User: The target is a virion structural protein, or possibly one domain of it: MAVGPYVTRATQMVDGGLALPAYDYVSNTYTGTNLTQSVYKLGGASGTTVATATMTYDSNDNLLTLTLE
The starting nanobody, numbered sequentially along its chain, is: EVQLLESGGGLVQAGDSLRLSCAASGRILGIVVTGWFRQAPGKEREFVAAILNLLDITYYADSVKGRFTISRDNAKNTVYLQMNSLKPEDTAIYYCAAAVEFSYEEFLNRGLADYWGQGTQVTVSS

Modelled complex:
């Protein structure tokens, strides 16, 4: 199954809990059914990237790593 | 820097419940995993439970599955460990730990974290 990025747009700034600065837009990328990247932006889809989360999985689709830059 | 403050420990009877809290303060941006480890007298520190930020994923040591539940309250920057059906074998100092990068192998298996609390004692009498 091929999947492209999901785009989620927040209408207000959303606190990402302990991990994230303020953002109002998220672009998600999947490999198969696994979320492998989320790009968080402030200023909508054309705004400034404030964080990028990257995920890797084992052969059974269990999460191995989550990194935030 | 980040400070983790554990609370909720104490002396209880076998079969009782306790809830531990881990409150995070300071420069908390970037924390992606928070978890609990415990160390009993004469034993090595062992993994108990972990919860990810950003994803709805939790992990438990086999010895606590079904009895312990980890949860997070983002508004309070606090992670909880609900411990039910406590046994004398659960007696330990419980440490909160947090990291800015999650690796299953490093965090769960090797107990490597960026920040550690000072610990809270849980004693379960028979």
């Amino acid at each position: 199954m091929a999947v492209g990025p999901y785009v989620t747009r927040a209408t207000q700034m959303v606190d990402g809990g302990l991990a994230l600065p303020a953002y109002d837009y998220v672009s998600n990328t999947y490999t198969g059914t696994n979320l492998t990247q989320s790009v968080y932006k402030l200023g909508g889809a054309s705004g400034t990237t404030v964080a990028t989360a990257t995920m890797t999985y084992d052969s059974n689709d269990n999460l191995l790593t989550l990194t935030l830059e | 820097e980040v400070q983790l403050l554990e609370s909720g420990g104490g002396l209880v009877q076998a079969g009782d419940s306790l809830r531990l809290s881990c409150a995070a303060s300071g420069r908390i941006l970037g924390i992606v995993v928070t978890g609990w480890f415990r160390q009993a007298p004469g034993k090595e520190r062992e993994f108990v439970a972990a919860i990810l930020n950003l994803l709805d994923i939790t992990y438990y040591a086999d010895s606590v599955k079904g009895r312990f539940t980890i949860s997070r309250d983002n508004a309070k920057n606090t992670v909880y460990l609900q411990m039910n059906s406590l046994k004398p074998e659960d007696t330990a100092i419980y440490y909160c730990a947090a990291a800015v990068e999650f690796s299953y192998e490093e965090f769960l298996n090797r107990g490597l974290a960026d920040y550690w609390g000072q610990g809270t004692q849980v004693t379960v009498s028979s």

Reply: All structures and binding changes here are computed predictions, not measurements.

User: How would L29→R + N53→L in the binder change the interaction with the target?

Reply: It is predicted to strengthen it, so this mutant becomes the parent sequence. In CDR1, L29 rests on target L20 and shares a backbone hydrogen bond with L18; R29 instead bonds to the G17 backbone and lies against L20 and P21. In CDR2, N53 touches target A19, whereas L53 meets L18, a natural hydrophobic pairing. Binder L55 also shifts from target L63 to L66. Either change could account for the gain.

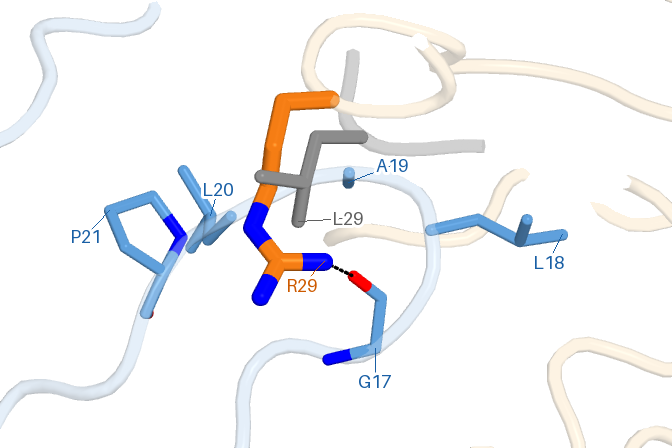
L29→R beside target G17 to P21, with the old side chain gray, the new one orange and target residues blue. Here and below, any dashes link polar atoms that lie close in one sampled model; the text follows the consensus of the predictions, so the two can differ.

User: What happens to binding when the binder carries I28→T + I57→K?

Reply: It probably stays level, so the parent is kept. T28 in CDR1 leans on target L18 as isoleucine does. I57 in CDR2 only grazes target L63, and lysine finds no lasting partner, so little seems at stake there. Binder R29 loses its bond to target G17 at no evident cost.

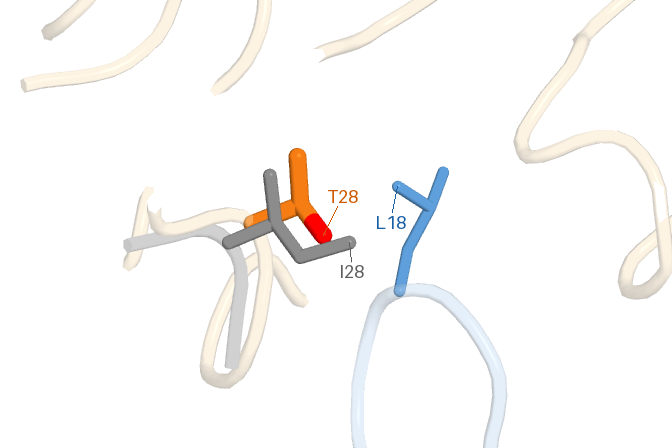
I28→T beside target L18.

User: True or false: relative to the parent sequence, L54→I + I57→K would favor binding.

Reply: False; predicted binding is about the same, and the parent stays. In CDR2, I54 keeps leucine's contacts with target A19, L20 and L66 and adds L68, while K57 again stays clear. This nonpolar patch appears to accept either isomer.

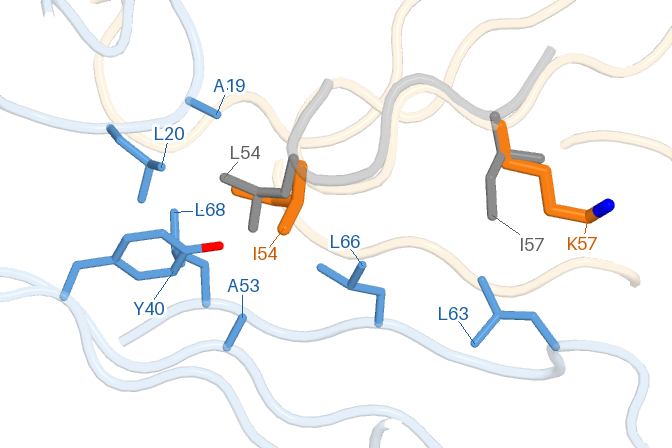
L54→I and I57→K with target A19, L20, L63, L66 and L68.

User: What does R29→A + G30→A + L54→N + Y59→I do to the strength of the complex?

Reply: It weakens it greatly in the prediction, leaving no reliable binding arrangement. The parent's G30 makes backbone hydrogen bonds with target L18 and A19, and alanine may restrict the shape this requires. N54 would put a polar amide on a nonpolar patch, and A29 would shorten the reach toward target L20 and P21. Y59 hardly meets target L63. No single change can be blamed.

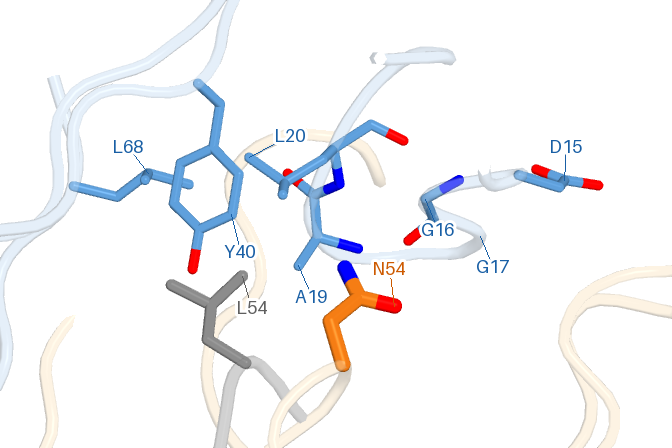
L54→N laid onto the parent's pose, near target A19, L20, Y40 and L68.

User: Does R29→Y + L54→I make this a weaker binder?

Reply: Not weaker, just equivalent in the prediction, so neither change is kept. Y29 gives up the bond to target G17 but still covers L20 and P21, I54 keeps leucine's partners, and binder I31 settles against target L18. Position 29 apparently does not need a positive charge.

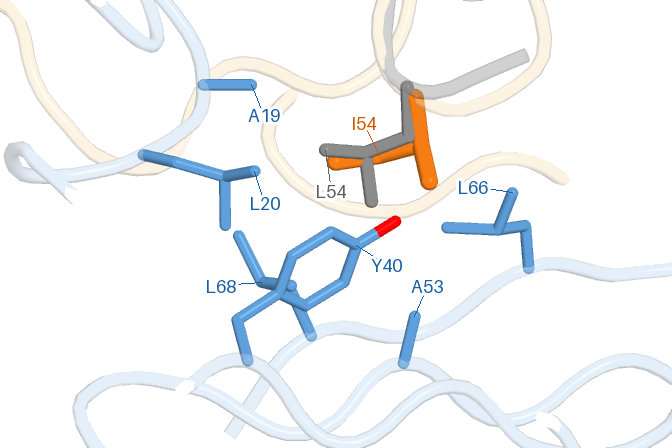
L54→I among target A19, L20, L66 and L68.

User: How would L54→T + S103→Y change the interaction?

Reply: It is expected to weaken it. Of leucine's target partners A19, L20 and L66, the smaller, more polar T54 retains only L20. In CDR3, S103 brushes target L64 and T65, and Y103 presses on T65. The lost hydrophobic contact is the likelier cause, although tyrosine may contribute.

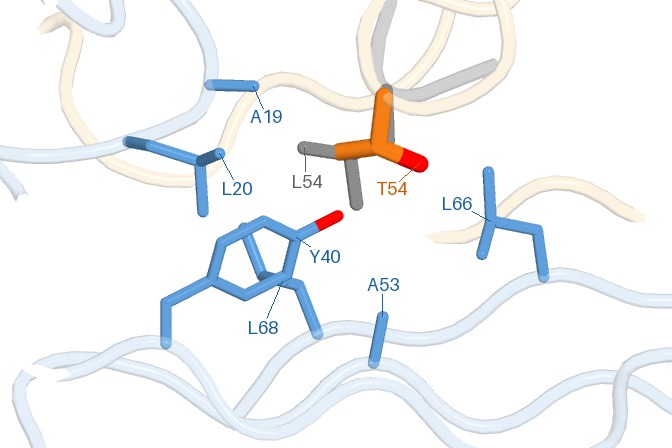
L54→T among target A19, L20, L66 and L68.

User: What happens to binding with I57→F + F102→W + S103→G + Y104→K?

Reply: It probably deteriorates sharply, and the binder cannot be placed with confidence. In the parent's CDR3, F102 and Y104 make backbone hydrogen bonds with target L66 and L64, much as paired strands do. F102 also lies against L63, T65 and L66, and Y104 against L64. A bulkier ring, a flexible glycine and a charge could each disturb this pairing, and F57's effect is unknown.

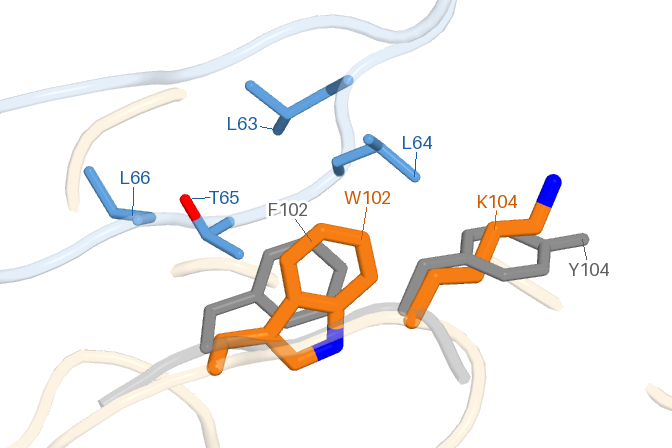
F102→W and Y104→K along target L63 to L66.

User: True or false: L54→M + F102→I would favor binding.

Reply: False; it is predicted to disfavor binding strongly, with no trustworthy pose. Both replacements are hydrophobic, so that property alone seems insufficient. Flexible methionine may fit target A19, L20 and L66 less well, or isoleucine may fail to replace the flat ring along L63, T65 and L66.

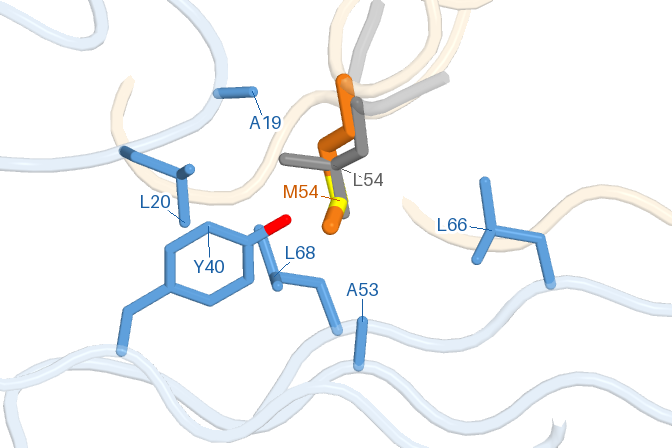
L54→M among target A19, L20, L66 and L68.

User: What does R29→Y + F102→L do to the strength of the complex?

Reply: It weakens the modelled complex. Y29 again covers target L20 and P21 without the G17 bond. L102 keeps the backbone bond to target L66 and touches L63 and L66, but loses T65. Since Y29 is tolerated alongside I54, suspicion falls on removing the phenylalanine ring.

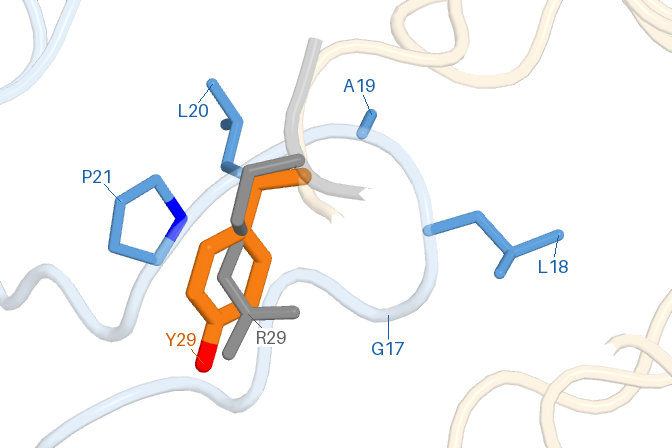
R29→Y beside target G17 to P21.

User: Does I28→G + E101→W make this a weaker binder?

Reply: Not weaker; predicted binding is comparable, and the parent stands. G28 nearly lets go of target L18, and W101 in CDR3 trades glutamate's contact with target T67 for a glancing one with L66. Binder I31 and F102 pick up target L18 and L64, perhaps compensating, while R29 loses G17 and L20. Neither replaced side chain looks essential.

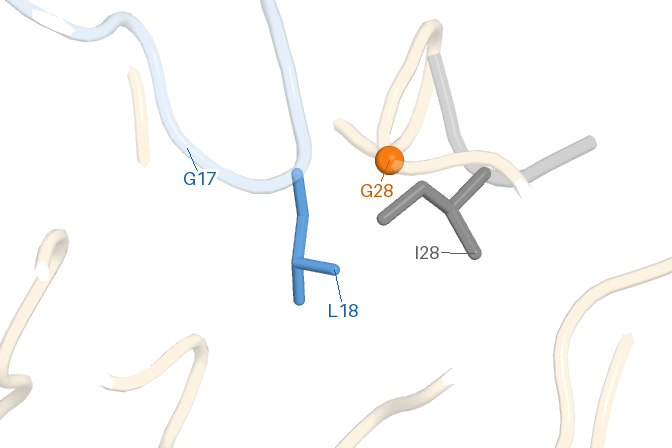
I28→G beside target G17 and L18.

User: How would V32→Y + Y104→R change the interaction?

Reply: It would weaken it severely, by prediction, and no convincing complex forms. V32 in CDR1 nestles against target L66 and L68, where tyrosine may be too large. R104 would replace an aromatic ring on target L64 with a charged chain. Either could be responsible.

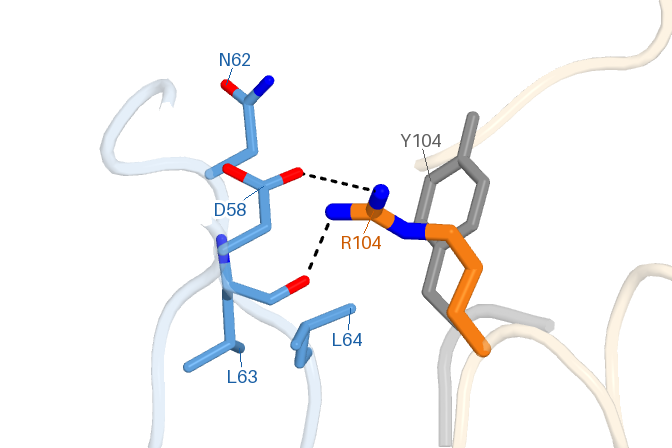
Y104→R near target D58, N62, L63 and L64.

User: What happens to binding with R29→H + I31→G?

Reply: It probably deteriorates a great deal. H29 keeps target L20 and P21 and loses the G17 bond, a loss tolerated in other mutants. I31 only skims target L18 and A19, and G31 gains backbone hydrogen bonds to both. These contacts do not explain the drop, though a glycine next to G30 might leave CDR1 too flexible.

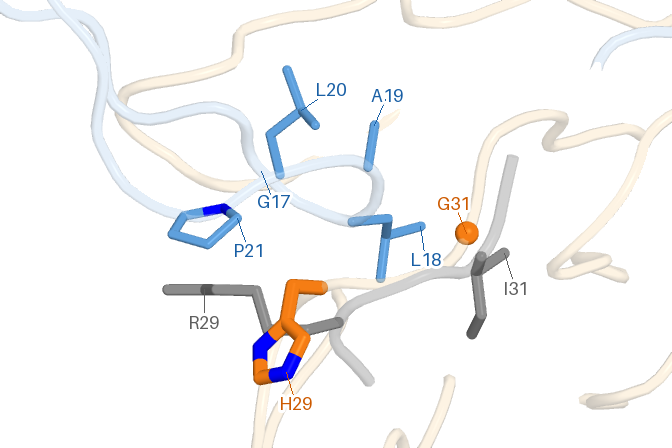
R29→H and I31→G beside target G17 to P21.

User: True or false: L52→Y + L54→Q + Y59→F + F102→L would favor binding.

Reply: False; predicted binding is far poorer, with no dependable pose. Binder L52, L54 and F102 all touch target L66 in the parent, so this mutant adds bulk, adds polarity and removes a ring around one leucine. Y59 is only marginally in contact. The individual costs cannot be separated.

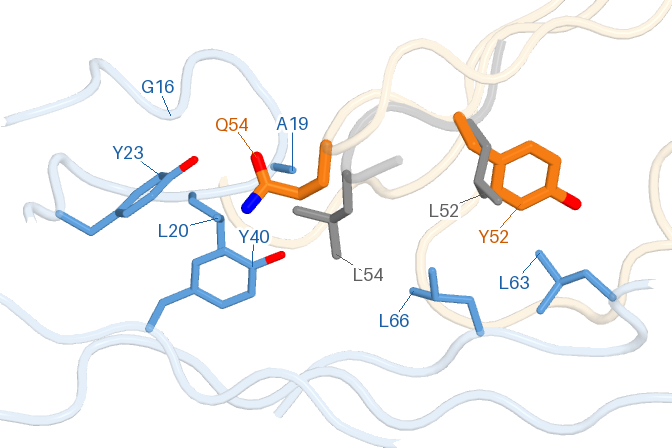
L54→Q and L52→Y laid onto the parent's pose, near target A19, L20, L63 and L66.

User: What does I28→T + T34→V + I57→K + V100→R do to the strength of the complex?

Reply: It strengthens the modelled complex, and this mutant is the new parent sequence. T28 stays on target L18, V34 in CDR1 grazes L18 just as threonine does, and neither K57 nor R100 in CDR3 has a steady partner. The contacts offer no explanation. Because I28→T + I57→K is neutral by itself, V34 or R100 may help indirectly, perhaps by shaping the binder's loops.

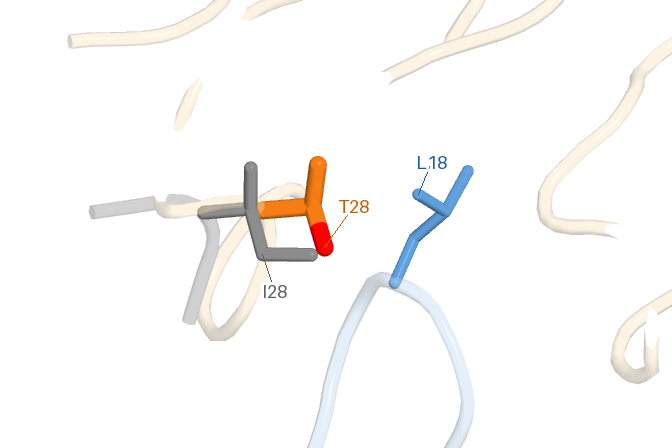
I28→T beside target L18.

User: Does V32→F + Y59→F + F102→I + Y104→S make this a weaker binder?

Reply: Yes, a much weaker one in the prediction, with no credible placement. Both CDR3 rings along target L63 to L66 are gone, and F32 may crowd L66 and L68 where valine fits. F59 alters only a peripheral contact. This echoes earlier losses without isolating a cause.

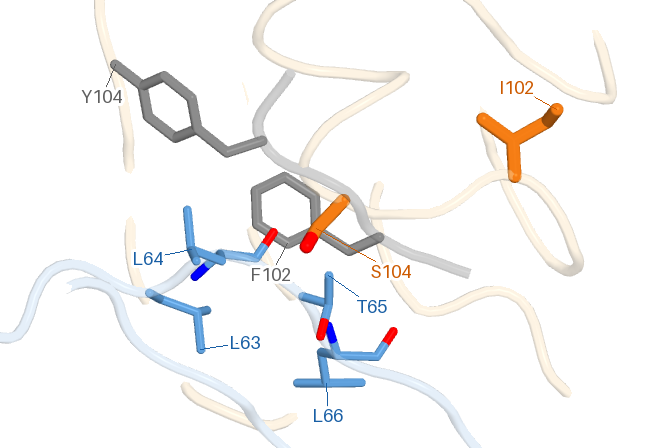
F102→I and Y104→S laid onto the parent's pose, along target L63 to L66.

User: How would L54→I + L112→K change the interaction?

Reply: It likely wouldn't change it, so the parent is retained. I54 holds target A19, L20 and L66 and also reaches L68, with no predicted benefit. Position 112 in CDR3 makes no lasting target contact as either leucine or lysine.

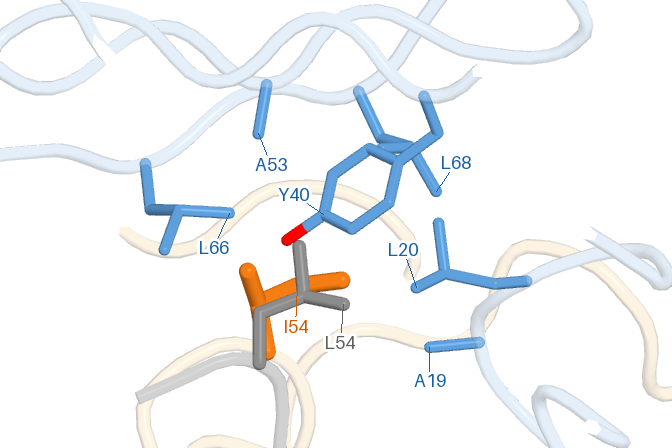
L54→I among target A19, L20, L66 and L68.

User: What happens to binding with R29→P + L54→I?

Reply: It probably improves, and this mutant becomes the parent sequence. The current R29 touches target L20 and P21 and has a backbone hydrogen bond with L18. Proline loses that bond but sits against A19, L20 and P21. Binder A24 and I31 now meet target L18, and L53 meets A19. I54 keeps leucine's contacts and is neutral in other pairings, so proline is the likelier contributor, possibly by stiffening CDR1 in a suitable shape.

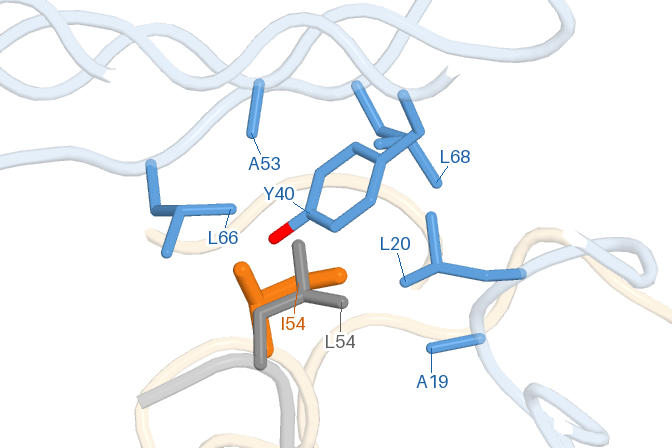
L54→I among target A19, L20, L66 and L68.

User: True or false: P29→L + L52→F would favor binding.

Reply: False; it is expected to disfavor binding heavily. L29 keeps target L20 and P21 but loses A19, and the contacts just gained by binder A24, I31 and L53 disappear. F52 presses on target L63, which leucine only brushes, and binder I54 adds target Y40 and L68, yet these gains do not compensate. Losing proline's rigidity, adding bulk at 52, or both may be to blame.

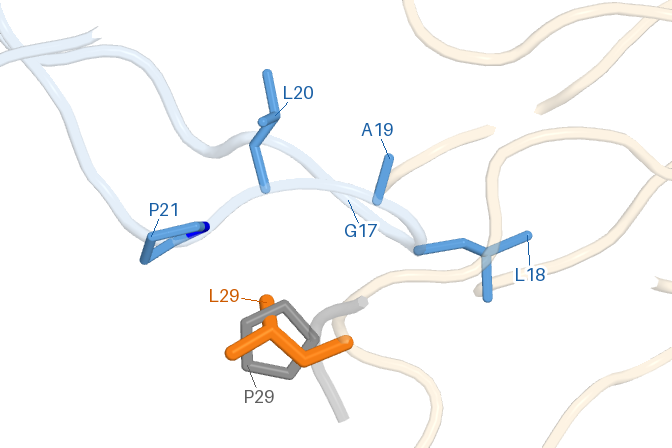
P29→L beside target G17 to P21.

User: Which design is best overall, and what does this target want?

Reply: The best carries I28→T + L29→P + T34→V + N53→L + L54→I + I57→K + V100→R. Its predicted binding is far better than the start's, though the modelled interface is only moderately certain.

Its sequence is: EVQLLESGGGLVQAGDSLRLSCAASGRTPGIVVVGWFRQAPGKEREFVAAILLILDKTYYADSVKGRFTISRDNAKNTVYLQMNSLKPEDTAIYYCAAAREFSYEEFLNRGLADYWGQGTQVTVSS

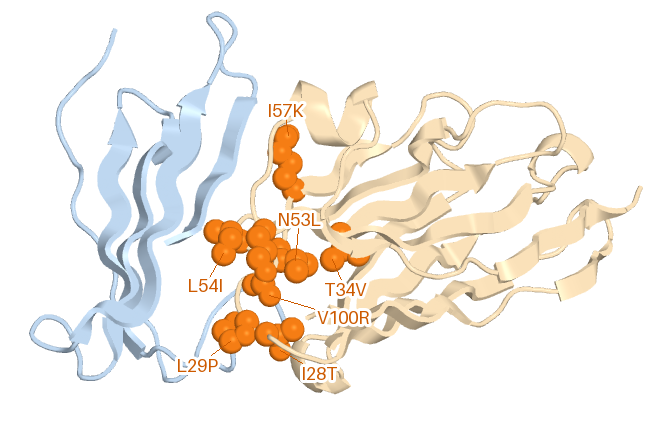
The whole final complex, with the target pale blue, the binder pale orange and side chains that differ from the start as orange spheres.

The predictions favor hydrophobic packing and backbone pairing on two target segments, the G17 to P21 loop and the stretch from L63 to L68. Against the loop, they favor proline at binder position 29, glycine at 30 for backbone bonds, and nonpolar I31 and L53 on target L18. Leucine or isoleucine at 54 bridges the two segments. Along the second, they favor compact V32 and aromatic F102 and Y104, whose backbones pair with the target strand. Binder positions 28, 57, 101 and 112 look permissive, and V34 and R100 are worth keeping although their roles are unexplained.

The predictions argue against replacing F102 or Y104, putting polar residues at 54, large rings at 32 or 52, or glycine at 31. All of these appear only in combination with other changes, so each warning is an inference.